Nanobody swaps against a DUF2383 domain-containing protein

A proline, unusual within a helix, sits among leucines and charged side chains on the helical face of our target, a DUF2383 domain-containing protein from Xanthomonadales.

The target sequence is: MTTNNPELRQEKVETLNELIQATRDSAEFYADAAKAVTNPQLRSLFGEIAESKQGLVGSMSREVRAEAGEPATEGSLRGSLHQFYSTVRAEMAKEHGDYAYVSQLEKSEDRLMAAFHDVIKRDDAPKAVKESLLSYLPKVQQHHDTMRERKWAMEARH

The binder, a nanobody, starts as: QVQLVESGGGLVQAGGSLRLSCAASGFIDSIFYMNWFRRAPGKEREFVAAISTDDDVTFYTDSVQGRFTISRDHAKNTVSLQMNSLRPEDTAVYYCAALYFYGGRSYSYWGQGTRVTVSA

Backbone model:
């Protein structure tokens, strides 16, 4: 549904673009991790989640275009989210073993969930933006919960 | 900690109404929204409605706007979904969910689901 108020339309486009960037970076983390893990089931799972996140990027991009905006085409983030993903990439480059990838991806999912949650909680975010984010939330939550459960299953062996 | 139990599902003809209820126990301070999601046969789980826990502001997916009403009973710690003008595409298992954010981490609690079938 197209937003009628130009100021609210711009806020929606800007907010969705930040989350497009974050979701695209998350998909890239999974694609990179899939190349590195040794467990074939983890490789398949990470690839599936990467593709699912690209689907979310597509959905958000279509929404931005419906508001006559330009969807973000790169995975670059700004501010505190950029610093967080840079840290995750550095830690993944140092760590070995499949547990380390699952652990780092679970942390990145907490951060992505926090980004969605922060917008949904903001008093100044337009209701239409919050409704859009709530509609994407089941998939984002599914990815988060999957990594958390996998991490905890692997920790039970420590 | 949080337990959610849905009720009120059933079989109803198109155009009919149902009222779903979600009883919550073990409520925690960091829950910001109580939600209804649904999963239709062969489909992914999707958002239906939410109500904020601090000011009762409501949110709806486009396909249910104007037909469904989410509400809370603060005294009984329950969340309800009044579903009017039901359509066959509303057929799904409906889940109550609570969001929980603590210590920089997001958690979610889900009920078992209640089945809603809308016949033509």
């Amino acid at each position: 549904m197209t937003t009628n108020n130009p100021e609210l339309r711009q806020e929606k486009v800007e907010t969705l673009n930040e989350l497009i960037q974050a979701t695209r970076d998350s998909a890239e983390f999974y694609a990179d991790a899939a190349k590195a893990v040794t467990n074939p089931q983890l490789r398949s799972l990470f690839g599936e989640i990467a593709e699912s996140k690209q689907g979310l990027v597509g959905s958000m991009s279509r929404e931005v275009r419906a508001e006559a905006g330009e969807p973000a085409t790169e995975g670059s983030l700004r501010g505190s989210l950029h610093q967080f993903y840079s840290t995750v990439r550095a830690e993944m480059a140092k760590e070995h073993g499949d547990y380390a990838y699952v652990s780092q991806l679970e942390k990145s999912e907490d951060r992505l969930m926090a980004a969605f949650h922060d917008v949904i909680k903001r008093d100044d975010a337009p209701k239409a933006v919050k409704e859009s984010l709530l509609s994407y939330l089941p998939k984002v939550q599914q990815h988060h919960d999957t990594m958390r459960e996998r991490k905890w299953a692997m920790e039970a062996r420590h | 900690q949080v337990q959610l139990v849905e009720s009120g599902g059933g079989l109803v003809q198109a155009g009919g109404s149902l009222r779903l209820s979600c009883a919550a126990s073990g409520f925690i301070d960091s829950i910001f929204y109580m939600n209804w999601f649904r999963r239709a046969p062969g489909k992914e789980r999707e958002f239906v409605a939410a109500i904020s826990t601090d000011d009762d502001v409501t949110f709806y997916t486009d396909s249910v706007q104007g037909r469904f009403t989410i509400s809370r009973d603060h005294a009984k710690n329950t969340v309800s979904l009044q579903m009017n003008s039901l359509r066959p595409e509303d057929t799904a298992v409906y889940y109550c969910a609570a969001l929980y954010f603590y210590g920089g981490r997001s958690y979610s609690y889900w009920g078992q689901g209640t089945r809603v079938t809308v016949s033509a």

Numbering is sequential along each chain and follows no antibody scheme. Every structure and binding change here comes from computation, not measurement. Each design is compared with the parent sequence, meaning the best so far.

The first design swaps Y107Q and S108F in CDR3, and predicted binding is essentially unchanged. Position 108 trades a hydrogen bond to the target's D145 for packing on L137 and P138, while binder Q107 reaches target Q141. Gains and losses may cancel, and the parent sequence stays.

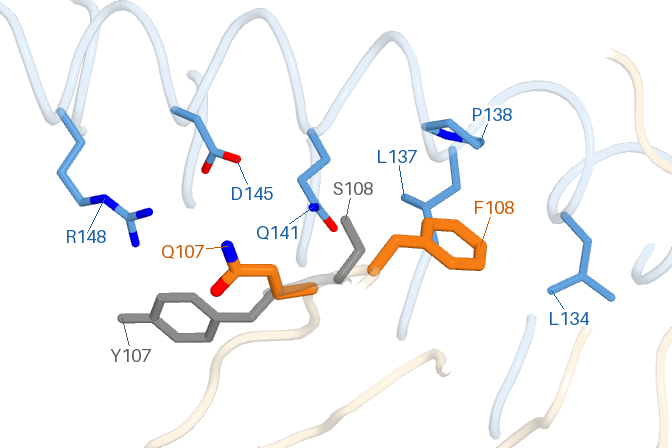
S108F and Y107Q near target L137, P138, Q141 and D145, with the old binder overlaid on the new pose, old side chains gray, new ones orange and target residues blue. In every panel, a dashed line is a polar contact in that particular model; the text goes by what most predictions agree on, which may be fewer bonds.

Y33D, in CDR1, is predicted to impair binding severely. The tyrosine rests against target I120 and hydrogen-bonds to its backbone, whereas the aspartate design cannot be placed reliably. A charge probably suits this greasy spot poorly, and the swap is dropped.

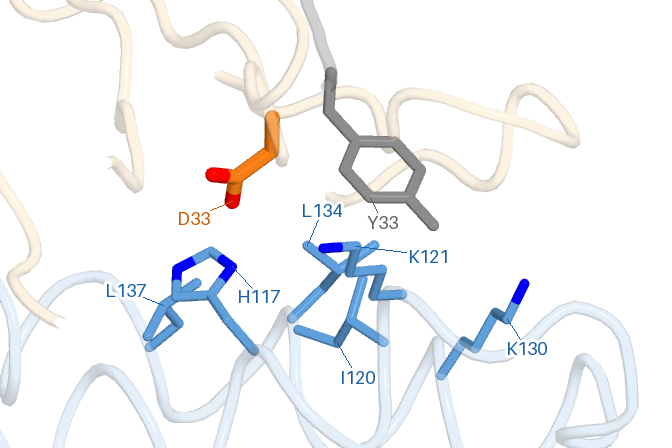
Y33D beside target I120, L134 and L137.

Together, F32Y, T58Y and L99Y are predicted to strengthen binding. The binder repositions: residue 32 moves from target K121 to H117, and residue 99 from target L137 to P138 and Q141. Residue 58 loses its backbone hydrogen bond to target K127. Tyrosine may suit these partly polar surfaces, but no single swap can take the credit. All three enter the parent sequence.

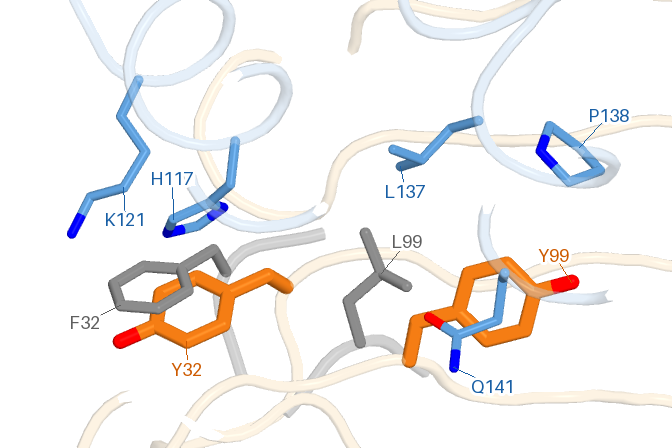
L99Y and F32Y with target H117, K121, L137, P138 and Q141.

With D56W and Y107D, predicted binding is greatly reduced. The original residues only graze the target, at K127 and at Q141 and R148 respectively, yet no dependable pose emerges after the swaps. Such light contacts do not explain the loss, and neither swap is kept.

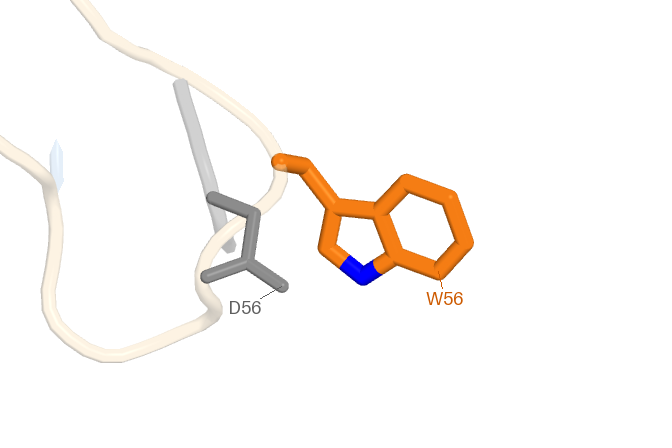
D56W, with no target residue near enough to draw.

Reverting one position, Y58T, is predicted to weaken binding sharply. The tyrosine merely brushes target E131 and L134, and threonine regains the backbone bond to K127. However, binder A50, V57 and Y99 lose contact with target L134, K130 and P138 respectively, suggesting an indirect cost. The parent sequence is retained.

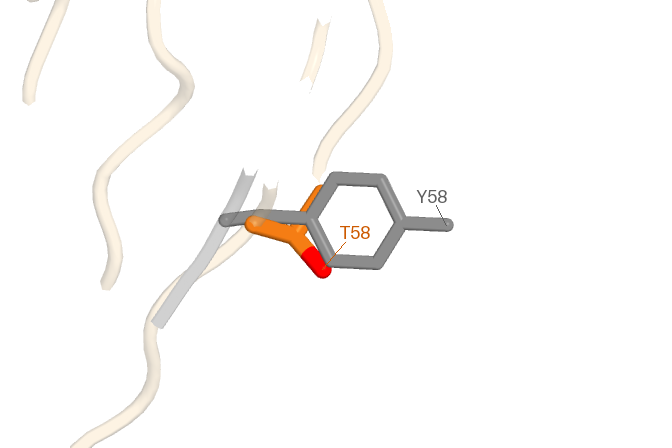
Y58T, with the old binder overlaid on the new pose and no target residue in range.

The pair D55E and F101L is predicted to impair binding greatly and is set aside. Binder D55 forms a salt bridge with target K130, but in the shifted pose the longer glutamate lies near the like-charged D123. Leucine keeps none of the phenylalanine's steady packing on target M113, A114 and H117. Either change could be costly.

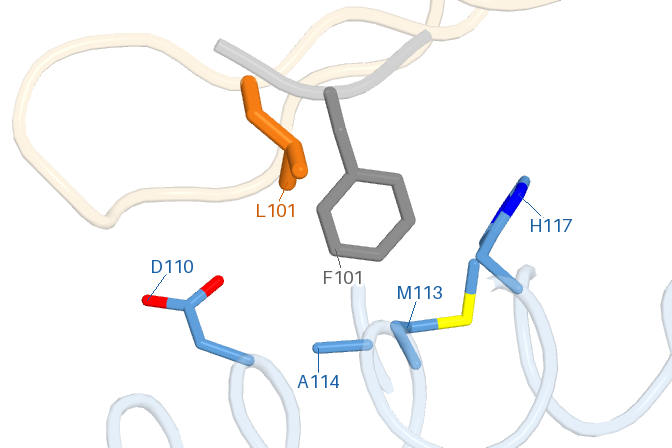
F101L near target M113, A114 and H117.

Predicted binding falls steeply with R105L, so arginine stays. Although close to the target's positive R148 and K151, it forms salt bridges with E106 and D110. Leucine finds no lasting partner, which suggests that this acidic patch calls for a positive charge.

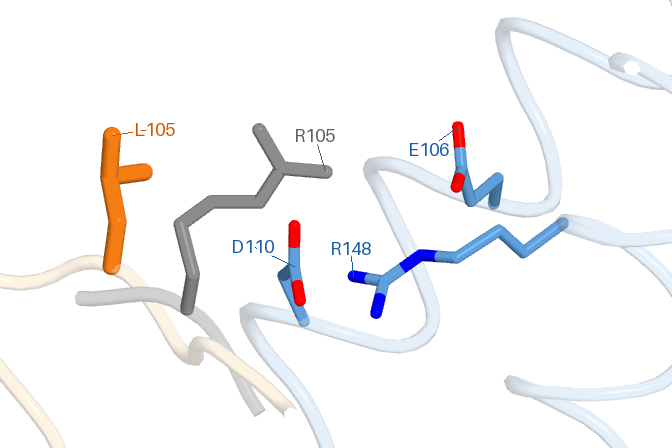
R105L with target E106, D110 and R148.

Combining I51Y, Y58S and S106L is predicted to weaken binding greatly. The first two swaps remove only glancing contacts. Binder S106, however, hydrogen-bonds to target Q141, bonds through its backbone to D110 and R148, and nestles against M113 and H144. Leucine retains only M113 as the pose moves, perhaps because it is too bulky. None is carried forward.

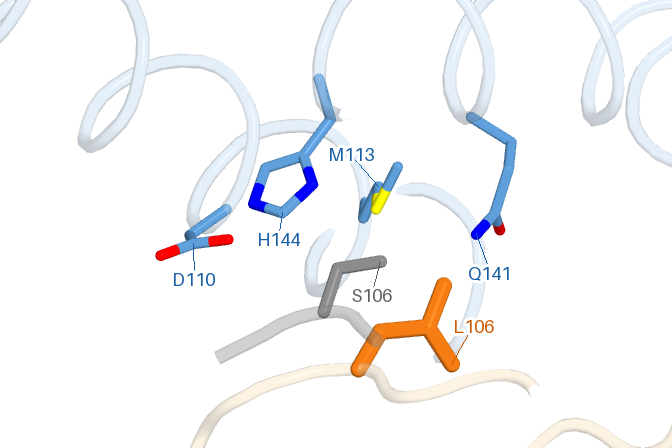
S106L among target D110, M113, Q141 and H144.

Y58T returns alongside Y100S, and predicted binding is improved, giving a new parent sequence. Position 58 still only skims the target, and neither residue at 100 touches it steadily. Elsewhere, binder Y32, D54 and D55 gain packing on target I120, K121 and K130, while binder Y33 releases target H117 and I120. Since Y58T alone fares much worse, the comparison points to Y100S, possibly acting through the shape of CDR3.

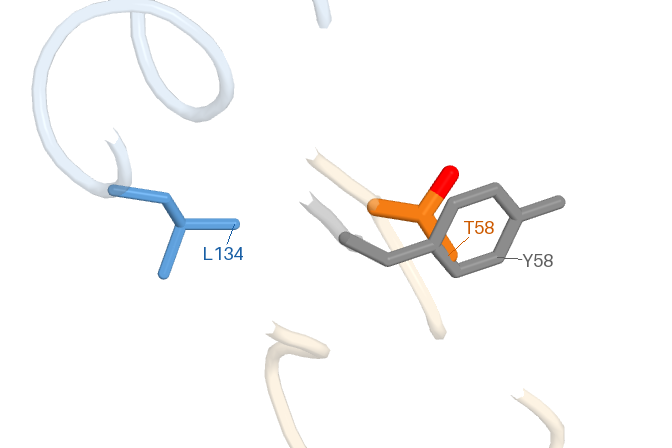
Y58T near target L134.

The charge reversal R105E is predicted to impair binding and is not kept. Glutamate gains a salt bridge to target R148, but gives up those to E106 and D110 and sits near the negative charge of D110. As with leucine, losing the pairing with the acids is the likely cost.

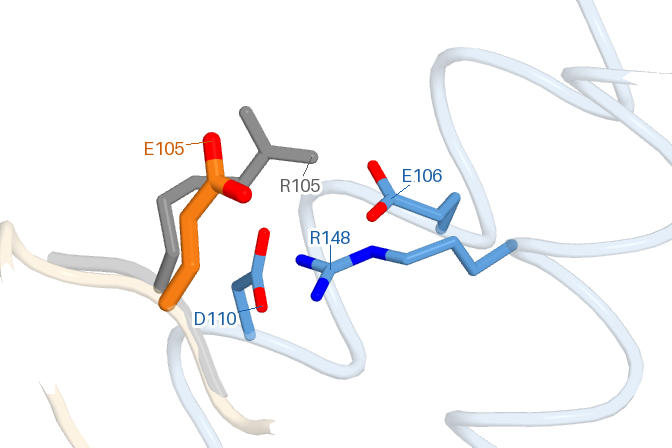
R105E beside target E106, D110 and R148.

V57D with F101S leaves predicted binding much reduced. Valine lies across target K127, K130, E131 and L134, whereas aspartate offers just a salt bridge to K127. Serine replaces the ring's packing with a hydrogen bond to target K121, and the binder shifts. The new polar links apparently cannot repay the lost packing, so both swaps are discarded.

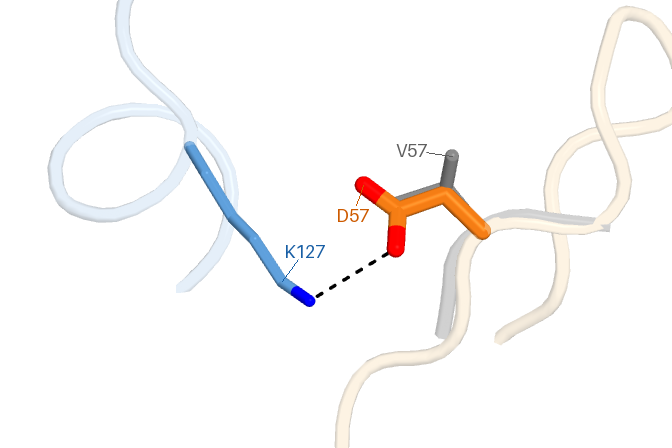
V57D near target K127, with the old binder overlaid on the new pose.

A design carrying Y32V, D54E and F101H is predicted to weaken binding markedly. Position 32 loses target I120, and position 101 loses target M113. Position 54 exchanges its salt bridge with target K121 for a place near the negative D123. Poorer packing and repulsion may both contribute, and the parent sequence stands.

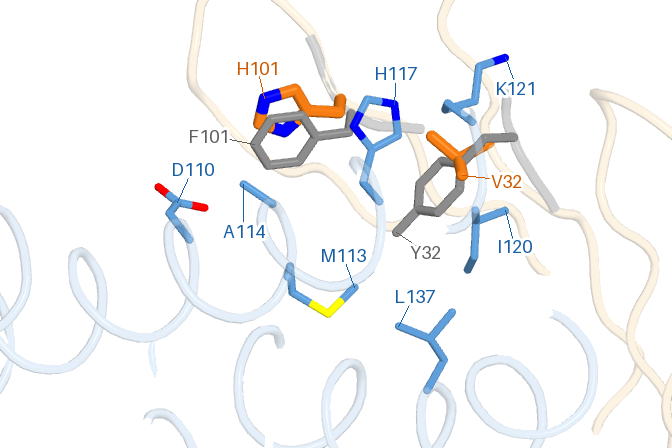
Y32V and F101H with target M113, A114, H117, I120 and K121.

Predicted binding is reduced by G104A. Both residues scarcely reach target D110, but the pose changes, and binder Y32 and D54 lose packing on target K121. Glycine may permit a loop shape that alanine resists, and it is retained.

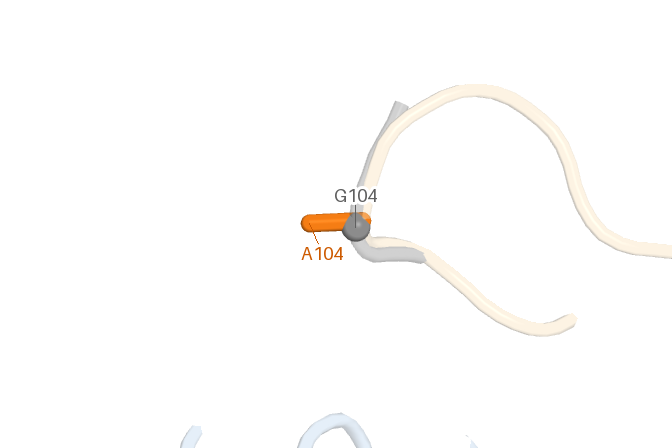
G104A, with no target residue close enough to show.

After N35V and F59W, predicted binding is about the same. Position 35 loses a faint touch on target P138, while the larger ring at 59 keeps target S135 and trades L134 for E131. The extra bulk brings no evident benefit in this pairing, and neither swap is adopted.

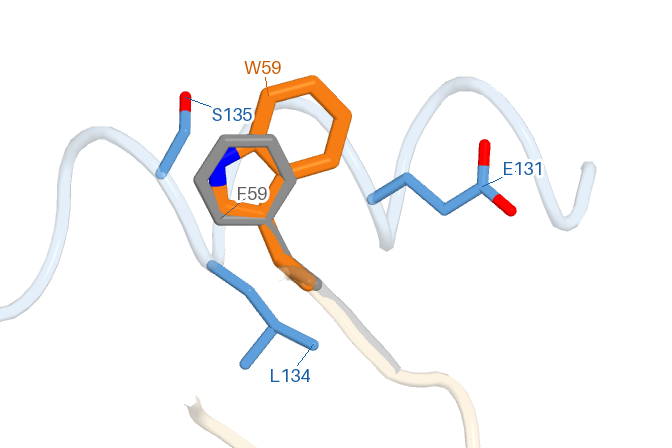
F59W beside target E131, L134 and S135.

Y33V is predicted to improve binding and joins the parent sequence. Valine keeps the tyrosine's contacts with target L134 and L137 and adds I120. Binder F37 and Y99 also gain packing on target P138 and L137. Given the aspartate result, this hydrophobic patch seems to prefer a side chain that is nonpolar as well as compact.

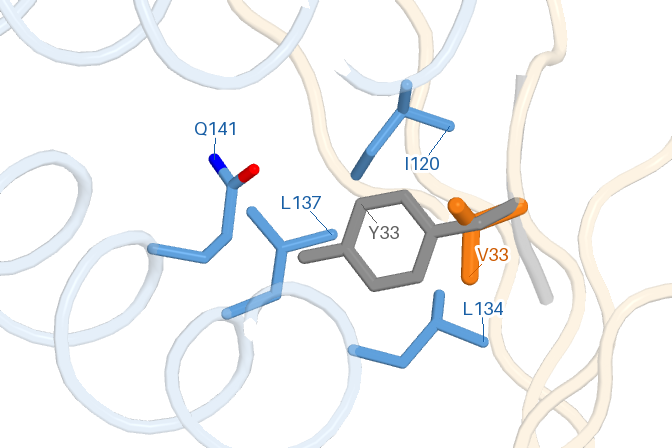
Y33V among target I120, L134 and L137.

Y32F, V33Y and Y99G together are predicted to impair binding heavily and are rejected. The parent residues cover target H117, I120, L134, L137, P138 and Q141, but the variant has no trustworthy pose. Removing the ring at 99 while enlarging 33 plausibly disrupts this central packing.

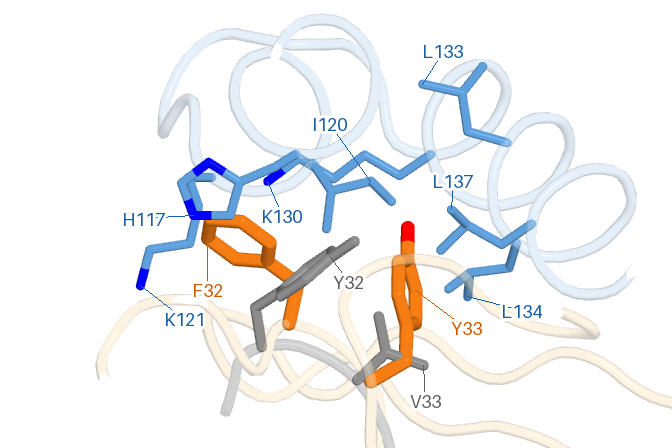
Y32F and V33Y, laid onto the earlier pose, near target H117, I120, L134 and L137.

D54N, T58A and Y107F leave predicted binding effectively unchanged, and the parent sequence holds. Asparagine loses the salt bridge to target K121 but hydrogen-bonds to its backbone and to D123 and K130, which may compensate. Positions 58 and 107 remain at the fringe of the interface.

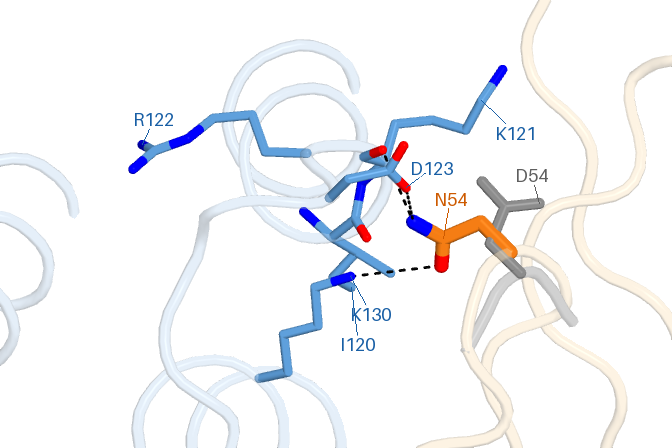
D54N with target K121, D123 and K130.

The best design overall carries F32Y, Y33V, L99Y and Y100S, and its predicted binding is far stronger than that of the start, with a confidently modelled interface. Its sequence is: QVQLVESGGGLVQAGGSLRLSCAASGFIDSIYVMNWFRRAPGKEREFVAAISTDDDVTFYTDSVQGRFTISRDHAKNTVSLQMNSLRPEDTAVYYCAAYSFYGGRSYSYWGQGTRVTVSA

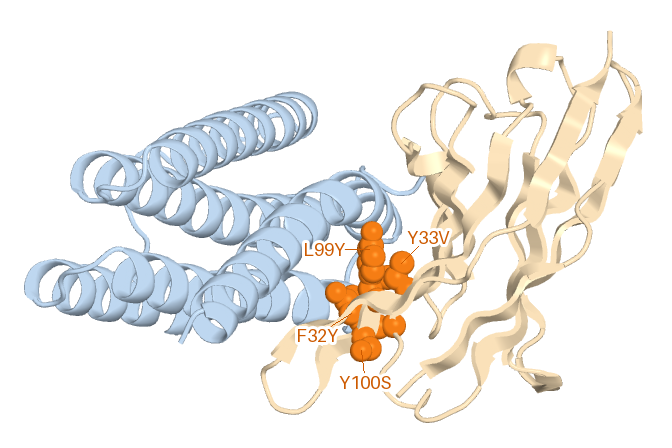
The whole final complex, with the target pale blue, the binder pale orange and side chains that differ from the start as orange spheres.

For this target, the predictions favor a well-packed centre: compact, nonpolar V33 against target I120, L134 and L137, with binder V57 also covering L134. Aromatic rings surround it, with Y32 on target H117 and I120, Y99 around target P138, and F101 on target M113, A114 and H117. The binder's framework F37 and F47 also meet that proline.

At the edges, they favor positive R105 facing target E106 and D110, aspartate or possibly asparagine at 54 beside target K121, and D55 paired with target K130. In CDR3 they favor small residues, namely S100, G104 and the hydrogen-bonding S106. They argue against an acid at 33 or replacing the arginine at 105. Less certainly, because those swaps come in combinations, they also disfavor longer acids at 54 and 55, a charge at 57, bulk at 106, and giving up Y99 or F101.